Side-chain edits in a nanobody designed against YahA

The target was YahA, modelled with this sequence: MTTKEEQKQIAVTILAQLGGRRFMAMTGSKNMLYDANWLRMDLAKNKSGANQLRITLQDNDTYKMEFYRFTLNRKTFDYKITEKANFEGIYADQLQSIFTEVTGMYTSL

The starting nanobody, numbered sequentially like the target and not by an antibody scheme, was: QLQLQESGPGLVKPSETLSLTCTVSGGSISSGDYLWSWIRQPPGKGLEWIGHIENNGTTDYNPSLENRVTISVDTSKNQFSLKLSSVTAADTAVYYCARTALDLRSLTSSSYRGQGTLVTVSS

Predicted starting complex, target first:
């Protein structure tokens, strides 16, 4: 069972491994949300067309990175959800490079 | 059995602020994968999305309304609310609150909508 504090620590760790505040400033990523074992964020406009990223800590201590585009249908209120990229078995030192490969945005100077 | 109930005045004078509350029962607003939305349907027209809020307070508004809209959440009361300022007759509509669930395994979303409440803007 994962406590709320443990869930927060997972999310804080993921964000730190991405570069923390420098990452957010460099990429424009925002609106961090967490639950269970994942961190979700909104992405600025980028070459992939994704507007959300979810990073999940898996049971084998690797990450899953899922890049989505969510488009609200303002007549039906359903979302069109398109997966733009999906990576599994990711180690912490790969998070920044994969982010840049998918989005074209640099995570540090 | 999730239930969403809109409440608030059914009549609002022009230039005033429309204020509605959605009370959620049979579920909790503090869950992380839901969007809590306001939607309206003016007479004889289609549905129009007003905006949504997430349990962390993050909002997204229809650009055509964003300078007049505030959506807020009170997790302790299990409620979320809409304020729409400077109303005119064009804001007369049936107003609905809704919960949208996202299912990333199937890449689908689903919405549960309240029964709606008519708000008339009239002097």
């Amino acid at each position: 069972m994962t406590t709320k504090e443990e869930q927060k620590q997972i999310a804080v760790t993921i964000l730190a491994q991405l570069g923390g505040r420098r990452f957010m400033a460099m990429t424009g990523s925002k609106n961090m949300l967490y639950d269970a074992n994942w961190l979700r964020m909104d992405l600025a406009k980028n070459k992939s067309g994704a507007n959300q990223l979810r990073i999940t800590l898996q049971d084998n201590d690797t990450y899953k990175m899922e890049f989505y585009r969510f488009t609200l249908n303002r007549k039906t209120f359903d979302y069109k959800i398109t997966e733009k990229a999906n990576f599994e078995g990711i180690y912490a030192d790969q998070l920044q490079s994969i982010f840049t490969e998918v989005t074209g945005m640099y995570t540090s100077l | 059995q999730l239930q969403l109930q809109e409440s608030g005045p059914g009549l609002v004078k022009p230039s005033e602020t429309l204020s509605l509350t959605c009370t959620v029962s049979g579920g909790s607003i503090s869950s992380g994968d839901y969007l809590w939305s306001w939607i309206r349907q003016p007479p004889g027209k289609g549905l129009e999305w007003i905006g949504h809020i997430e349990n962390n307070g993050t909002t997204d508004y229809n650009p055509s309304l964003e300078n007049r809209v505030t959506i807020s959440v009170d997790t302790s009361k299990n409620q979320f609310s809409l304020k729409l300022s400077s109303v005119t007759a064009a804001d007369t509509a049936v107003y609905y609150c809704a919960r949208t669930a996202l299912d990333l395994r199937s890449l689908t979303s689903s919405s549960y909508r309240g029964q709606g409440t008519l708000v008339t803007v009239s002097s």

All structures and binding changes described here were computed, and none was measured.

With N56S and L102Y, the binder was expected to bind about as tightly as the starting design, which remained the incumbent. In CDR2, Asn56 had rested against the target's Leu33, which the shorter serine only grazed. In CDR3, Tyr102 kept the leucine's contacts with the target's Phe70 and Ile81 and added a hydrogen bond to its Arg40. That extra bond brought the pair no net gain.

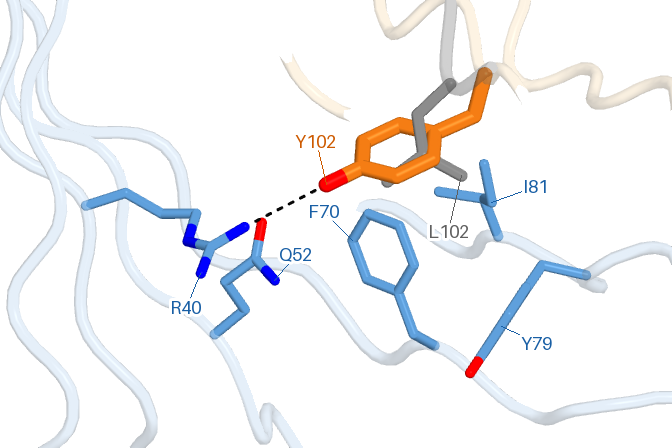
L102Y is shown near the target's Arg40, Phe70 and Ile81, with the old side chain gray, the new one orange and target residues blue. Each close-up shows one of several predicted models, with close polar atoms joined by dashes; a bond that most other predictions lack is treated as absent in the text.

The mutant bearing L35I and S109D was predicted to engage the target less tightly than the incumbent. Leu35 in CDR1 and Ser109 in CDR3 had both leaned on the target's Tyr79, and the serine had also hydrogen-bonded to its backbone. The mutant could not be placed reliably on YahA, and this pair alone did not show whether the new branching or the new charge was responsible.

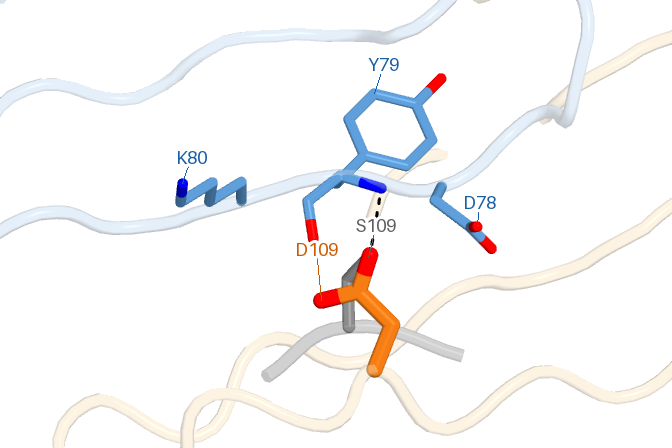
S109D is shown beside the target's Asp78, Tyr79 and Lys80.

Edited by T100A, L107E and T108I, all in CDR3, the binder was expected to bind less strongly. The two threonines had only skimmed the target, whereas Leu107 had packed against its Tyr68 and Ile81. A carboxylate is a poor partner for those largely nonpolar side chains, which made L107E a plausible cause, but there was no dependable model of the complex to check this against.

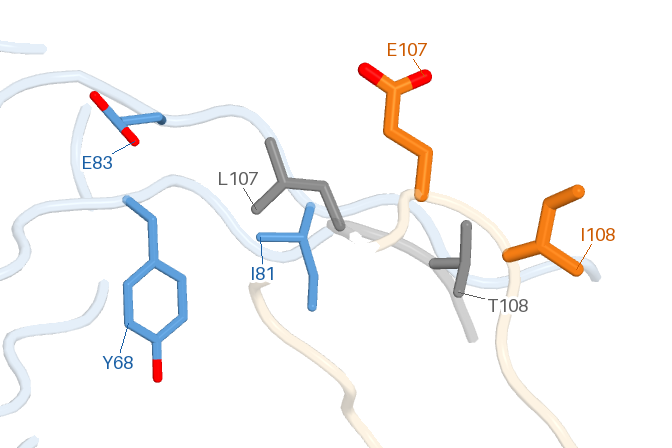
L107E and T108I are shown with the target's Tyr68, Ile81 and Glu83.

With G32Y and L107V in place, the modelled binder appeared to underperform the incumbent. Gly32 in CDR1 had lain at the edge of contact with the target's Leu33 and Asp35. Tyrosine there may have crowded the loop or restricted its backbone, while valine at 107 may have fallen short of the target's Tyr68 and Ile81. The mutant's position was too uncertain to distinguish these ideas.

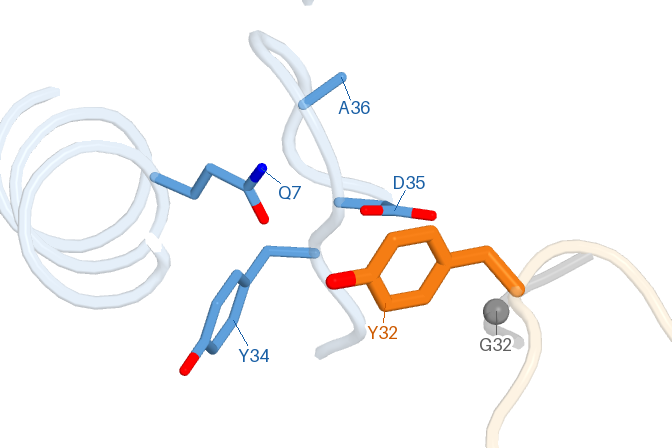
G32Y is shown near the target's Tyr34, Asp35 and Ala36, with the mutant laid onto the incumbent's pose.

Together, D33N, L35T and L107I seemed to hurt predicted binding badly. Asp33 in CDR1 had formed a salt bridge with the target's Arg54 and packed against its Trp38. The edits removed that charge, put a smaller, more polar residue where Leu35 had met the target's Tyr79, and reshaped the side chain at 107. No trustworthy pose emerged, and the loss could not be assigned to one edit.

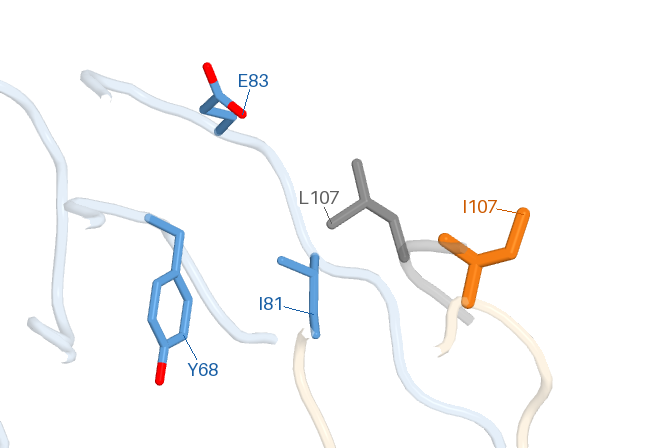
L107I is shown beside the target's Tyr68, Ile81 and Glu83.

Upon T58F, L107A and T108V, the complex was predicted to form less readily. Thr58 in CDR2 had touched the target's Asn31, a polar loop residue that may not have suited a bulky phenyl ring. Alanine at 107 also discarded most of the side chain that had covered the target's Tyr68 and Ile81. The new contacts could not be established. Every replacement of Leu107 had so far accompanied a loss, though always alongside other edits.

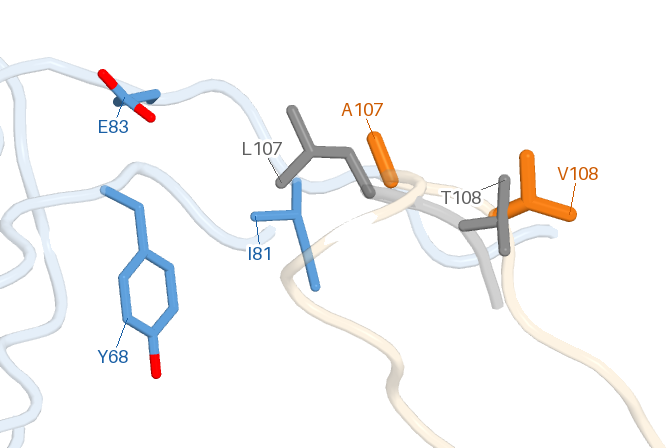
L107A and T108V are shown with the target's Tyr68, Ile81 and Glu83.

With S109D alone, the binder was expected to bind far less tightly. Ser109 had hydrogen-bonded to the backbone of the target's Tyr79, on a strand. An aspartate side chain cannot normally donate a hydrogen bond, and here it would bring negative charge near the target's Asp78. Without a reliable pose that explanation remained an inference, but the edit was harmful enough to account for the earlier loss in combination with L35I.

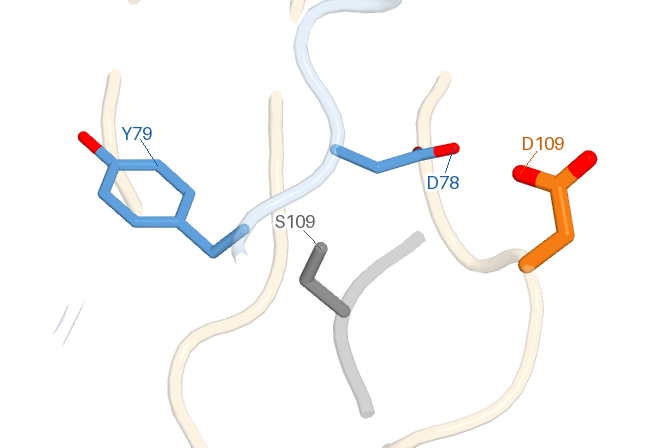
S109D is shown beside the target's Asp78 and Tyr79, with the mutant laid onto the incumbent's pose.

The mutant bearing L35D and L102G was computed to engage the target much less tightly than the incumbent. Between them, the two leucines had covered the target's Tyr79, Phe70 and Ile81. Replacing one with a charged group and stripping the other of its side chain probably left this hydrophobic surface poorly matched, although the prediction settled on no clear arrangement.

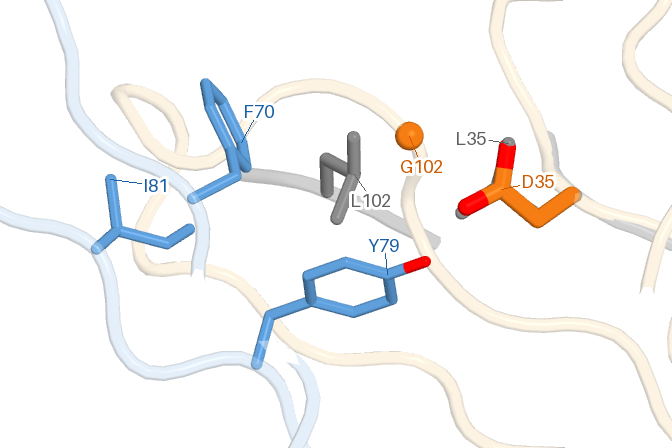
L102G and L35D are shown near the target's Phe70, Tyr79 and Ile81, with the mutant laid onto the incumbent's pose.

Once edited by E54W, T100F and T108I, the binder was predicted to bind less strongly. Glu54 in CDR2 had made a salt bridge with the target's Arg40, which tryptophan could not preserve. Phenylalanine at 100 added considerable bulk where threonine had just brushed the target's Phe77 and Tyr79. Lost charge pairing and crowding were both possible causes, but the mutant's docking was too doubtful to say more.

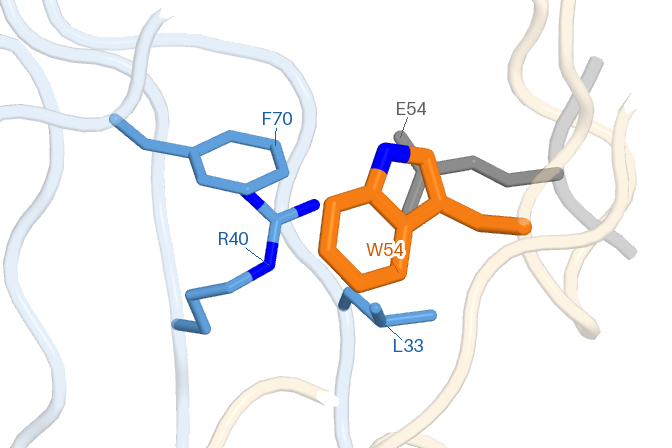
E54W is shown with the target's Leu33, Arg40 and Phe70.

With only N56S in place, the modelled binder appeared to roughly match the incumbent, still the starting design. The serine rested on the target's Asn31 instead of its Leu33, and the binder's Glu54 came close to the like-charged Asp42 of the target. As with the first mutant, position 56 seemed to accept either small polar residue. The edit was not kept.

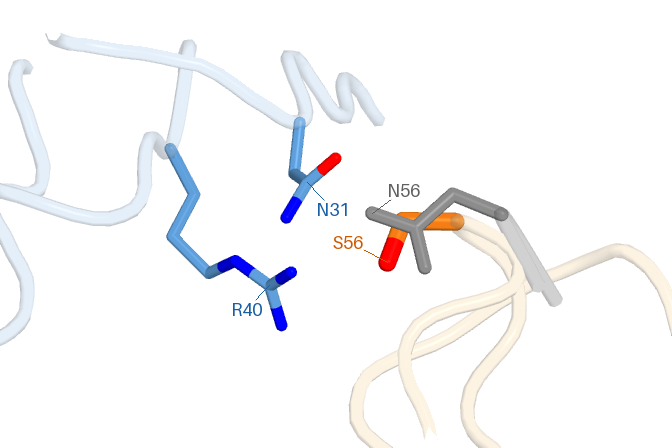
N56S is shown near the target's Asn31 and Arg40, with the old binder laid onto the new pose.

The pair D33N and N55R seemed to help predicted binding greatly, and this mutant became the incumbent. Asn33 gave up the salt bridge to the target's Arg54, stayed against its Trp38 and gained a hydrogen bond to its Asp35. In CDR2, Asn55 had hardly reached the target's Leu33, whereas the longer Arg55 lay against it and hydrogen-bonded to the backbone of the adjacent Tyr34. A neutral amide may have suited a site with both acidic and basic neighbours, but either edit could have supplied the gain.

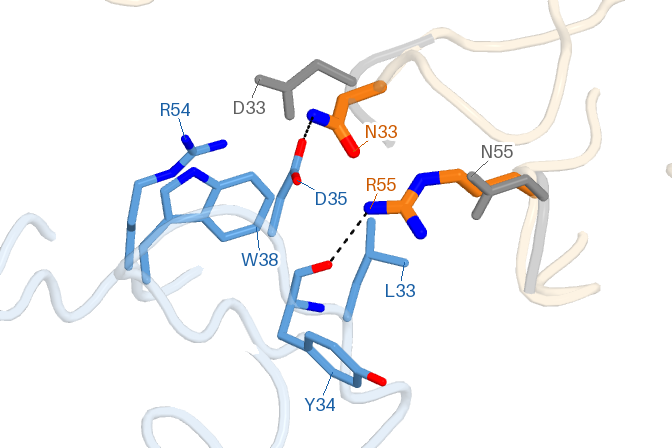
D33N and N55R are shown with the target's Leu33, Tyr34, Asp35, Trp38 and Arg54.

Upon L102I, the complex was predicted to form more readily, and the edit was carried forward. Ile102 met the same target residues as the incumbent's leucine, namely Phe70, Tyr79 and Ile81, while the binder's Leu104 lost its contact with Phe70. Branching nearer the backbone may have fitted this surface better, but the contacts themselves did not explain the improvement.

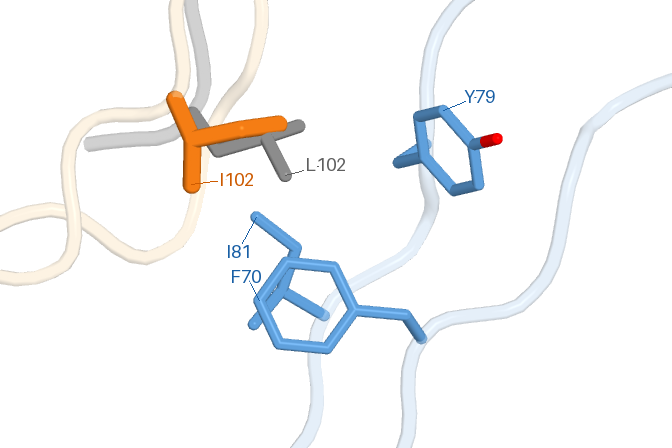
L102I is shown beside the target's Phe70, Tyr79 and Ile81.

With R55V, the binder was expected to bind less tightly, so the incumbent kept its arginine. Valine lost the hydrogen bond to the backbone of the target's Tyr34 and made only glancing contact with its Leu33. The binder's Asn33 also let go of the target's Asp35 and Trp38, although Leu104 regained the target's Phe70. In this background, the arginine seemed to help seat CDR1 as well as its own loop.

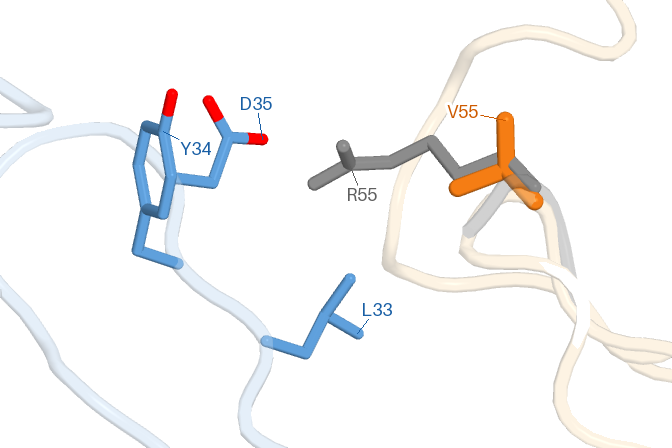
R55V is shown with the target's Leu33, Tyr34 and Asp35.

The mutant bearing S31N and N33D was predicted to engage the target less tightly than the incumbent. Position 31 in CDR1 made no consistent contact before or after. The restored Asp33 formed salt bridges with the target's Arg40 and Arg54 but lost the contacts with its Asp35 and Trp38. This suggested, without isolating it, a preference for asparagine at 33, perhaps because the salt bridges did not repay the cost of taking a charge out of water near another acid.

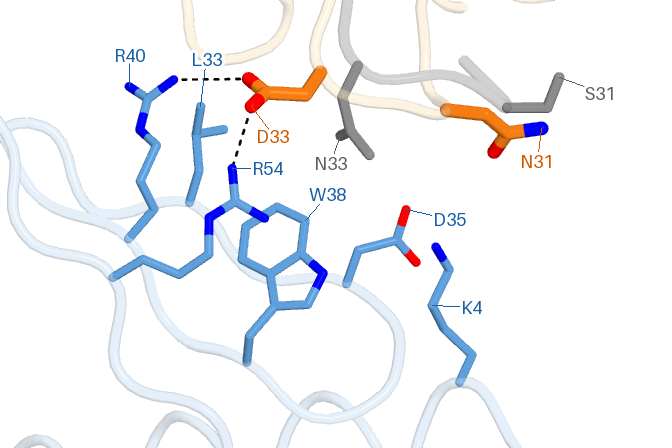
N33D and S31N are shown near the target's Asp35, Trp38, Arg40 and Arg54.

Edited by S31N, L35I and R55V, the binder was expected to bind more strongly, and all three edits passed into the new incumbent. Asn31 lightly touched the target's Asp35, Ile35 retained the packing on its Tyr79, and Val55 again scarcely reached its Leu33. The larger changes lay in unedited binder residues. The backbone of Gly32 hydrogen-bonded to the target's Asp35, Asn33 left the target's Asp35 and Trp38 to bond with its Arg54, and Asn56 bonded to the backbone of the target's Asn31. Since R55V alone had been harmful, one or both companion edits presumably allowed this rearrangement.

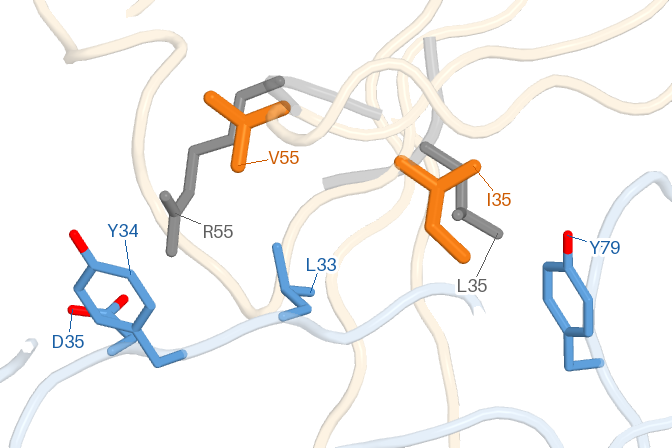
R55V and L35I are shown with the target's Leu33, Tyr34, Asp35 and Tyr79.

With N31I, L104V and S111E in place, the modelled binder appeared to fall far short of the incumbent. Ile31 stayed marginal, like the asparagine before it. In CDR3, the shorter Val104 kept the target's Arg54 and Tyr68 but exchanged its Phe70 for the charged Glu66. Glu111 made no lasting contact where serine had skirted the target's Phe77 and Asp78. Despite some new packing elsewhere, Thr58 lost the target's Asn31, Leu107 lost the target's Tyr68, and Ser109 lost a hydrogen bond to the target's Asp78. Poorer hydrophobic coverage and repulsion from that aspartate were both plausible causes.

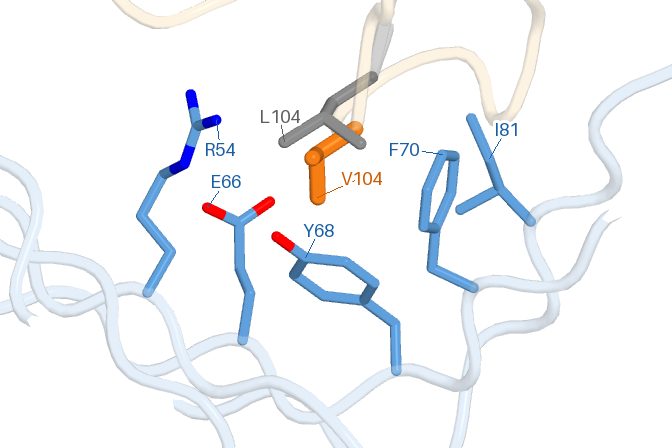
L104V is shown among the target's Arg54, Glu66, Tyr68, Phe70 and Ile81.

The best design overall, predicted to bind far better than the start, differed from it by S31N, D33N, L35I, N55V and L102I: QLQLQESGPGLVKPSETLSLTCTVSGGSISNGNYIWSWIRQPPGKGLEWIGHIEVNGTTDYNPSLENRVTISVDTSKNQFSLKLSSVTAADTAVYYCARTAIDLRSLTSSSYRGQGTLVTVSS

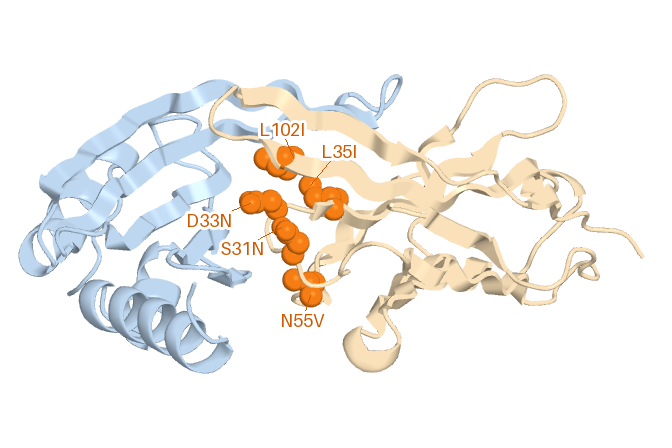
The whole final complex is shown with the target pale blue, the binder pale orange and the side chains that differ from the start as orange spheres.

The predictions favored a binder that covered YahA's exposed strand residues Tyr68, Phe70, Tyr79 and Ile81 with sizeable aliphatic side chains. In the best design these were Ile35, Ile102, Leu104 and Leu107, with isoleucine at 102 the only gain traced to a single edit. The framework's Ile39, Leu47 and Trp49 gathered around the target's Phe77, though they were never varied.

Around that core, the predictions favored serine at 109 for the target's Tyr79 backbone and Asp78, glutamate at 54 opposite its Arg40, and neutral asparagine at 33 next to Gly32. Position 56 tolerated asparagine or serine in the starting background, while valine at 55 fared well only in company with S31N and L35I. The clearest thing to avoid was aspartate at 109. Combined edits also argued against acidic residues at binder positions 33, 35, 107 and 111, against shrinking the hydrophobic side chains, and against large aromatics at 32, 54, 58 and 100. An added hydrogen bond or salt bridge was not in itself a sign of better predicted binding.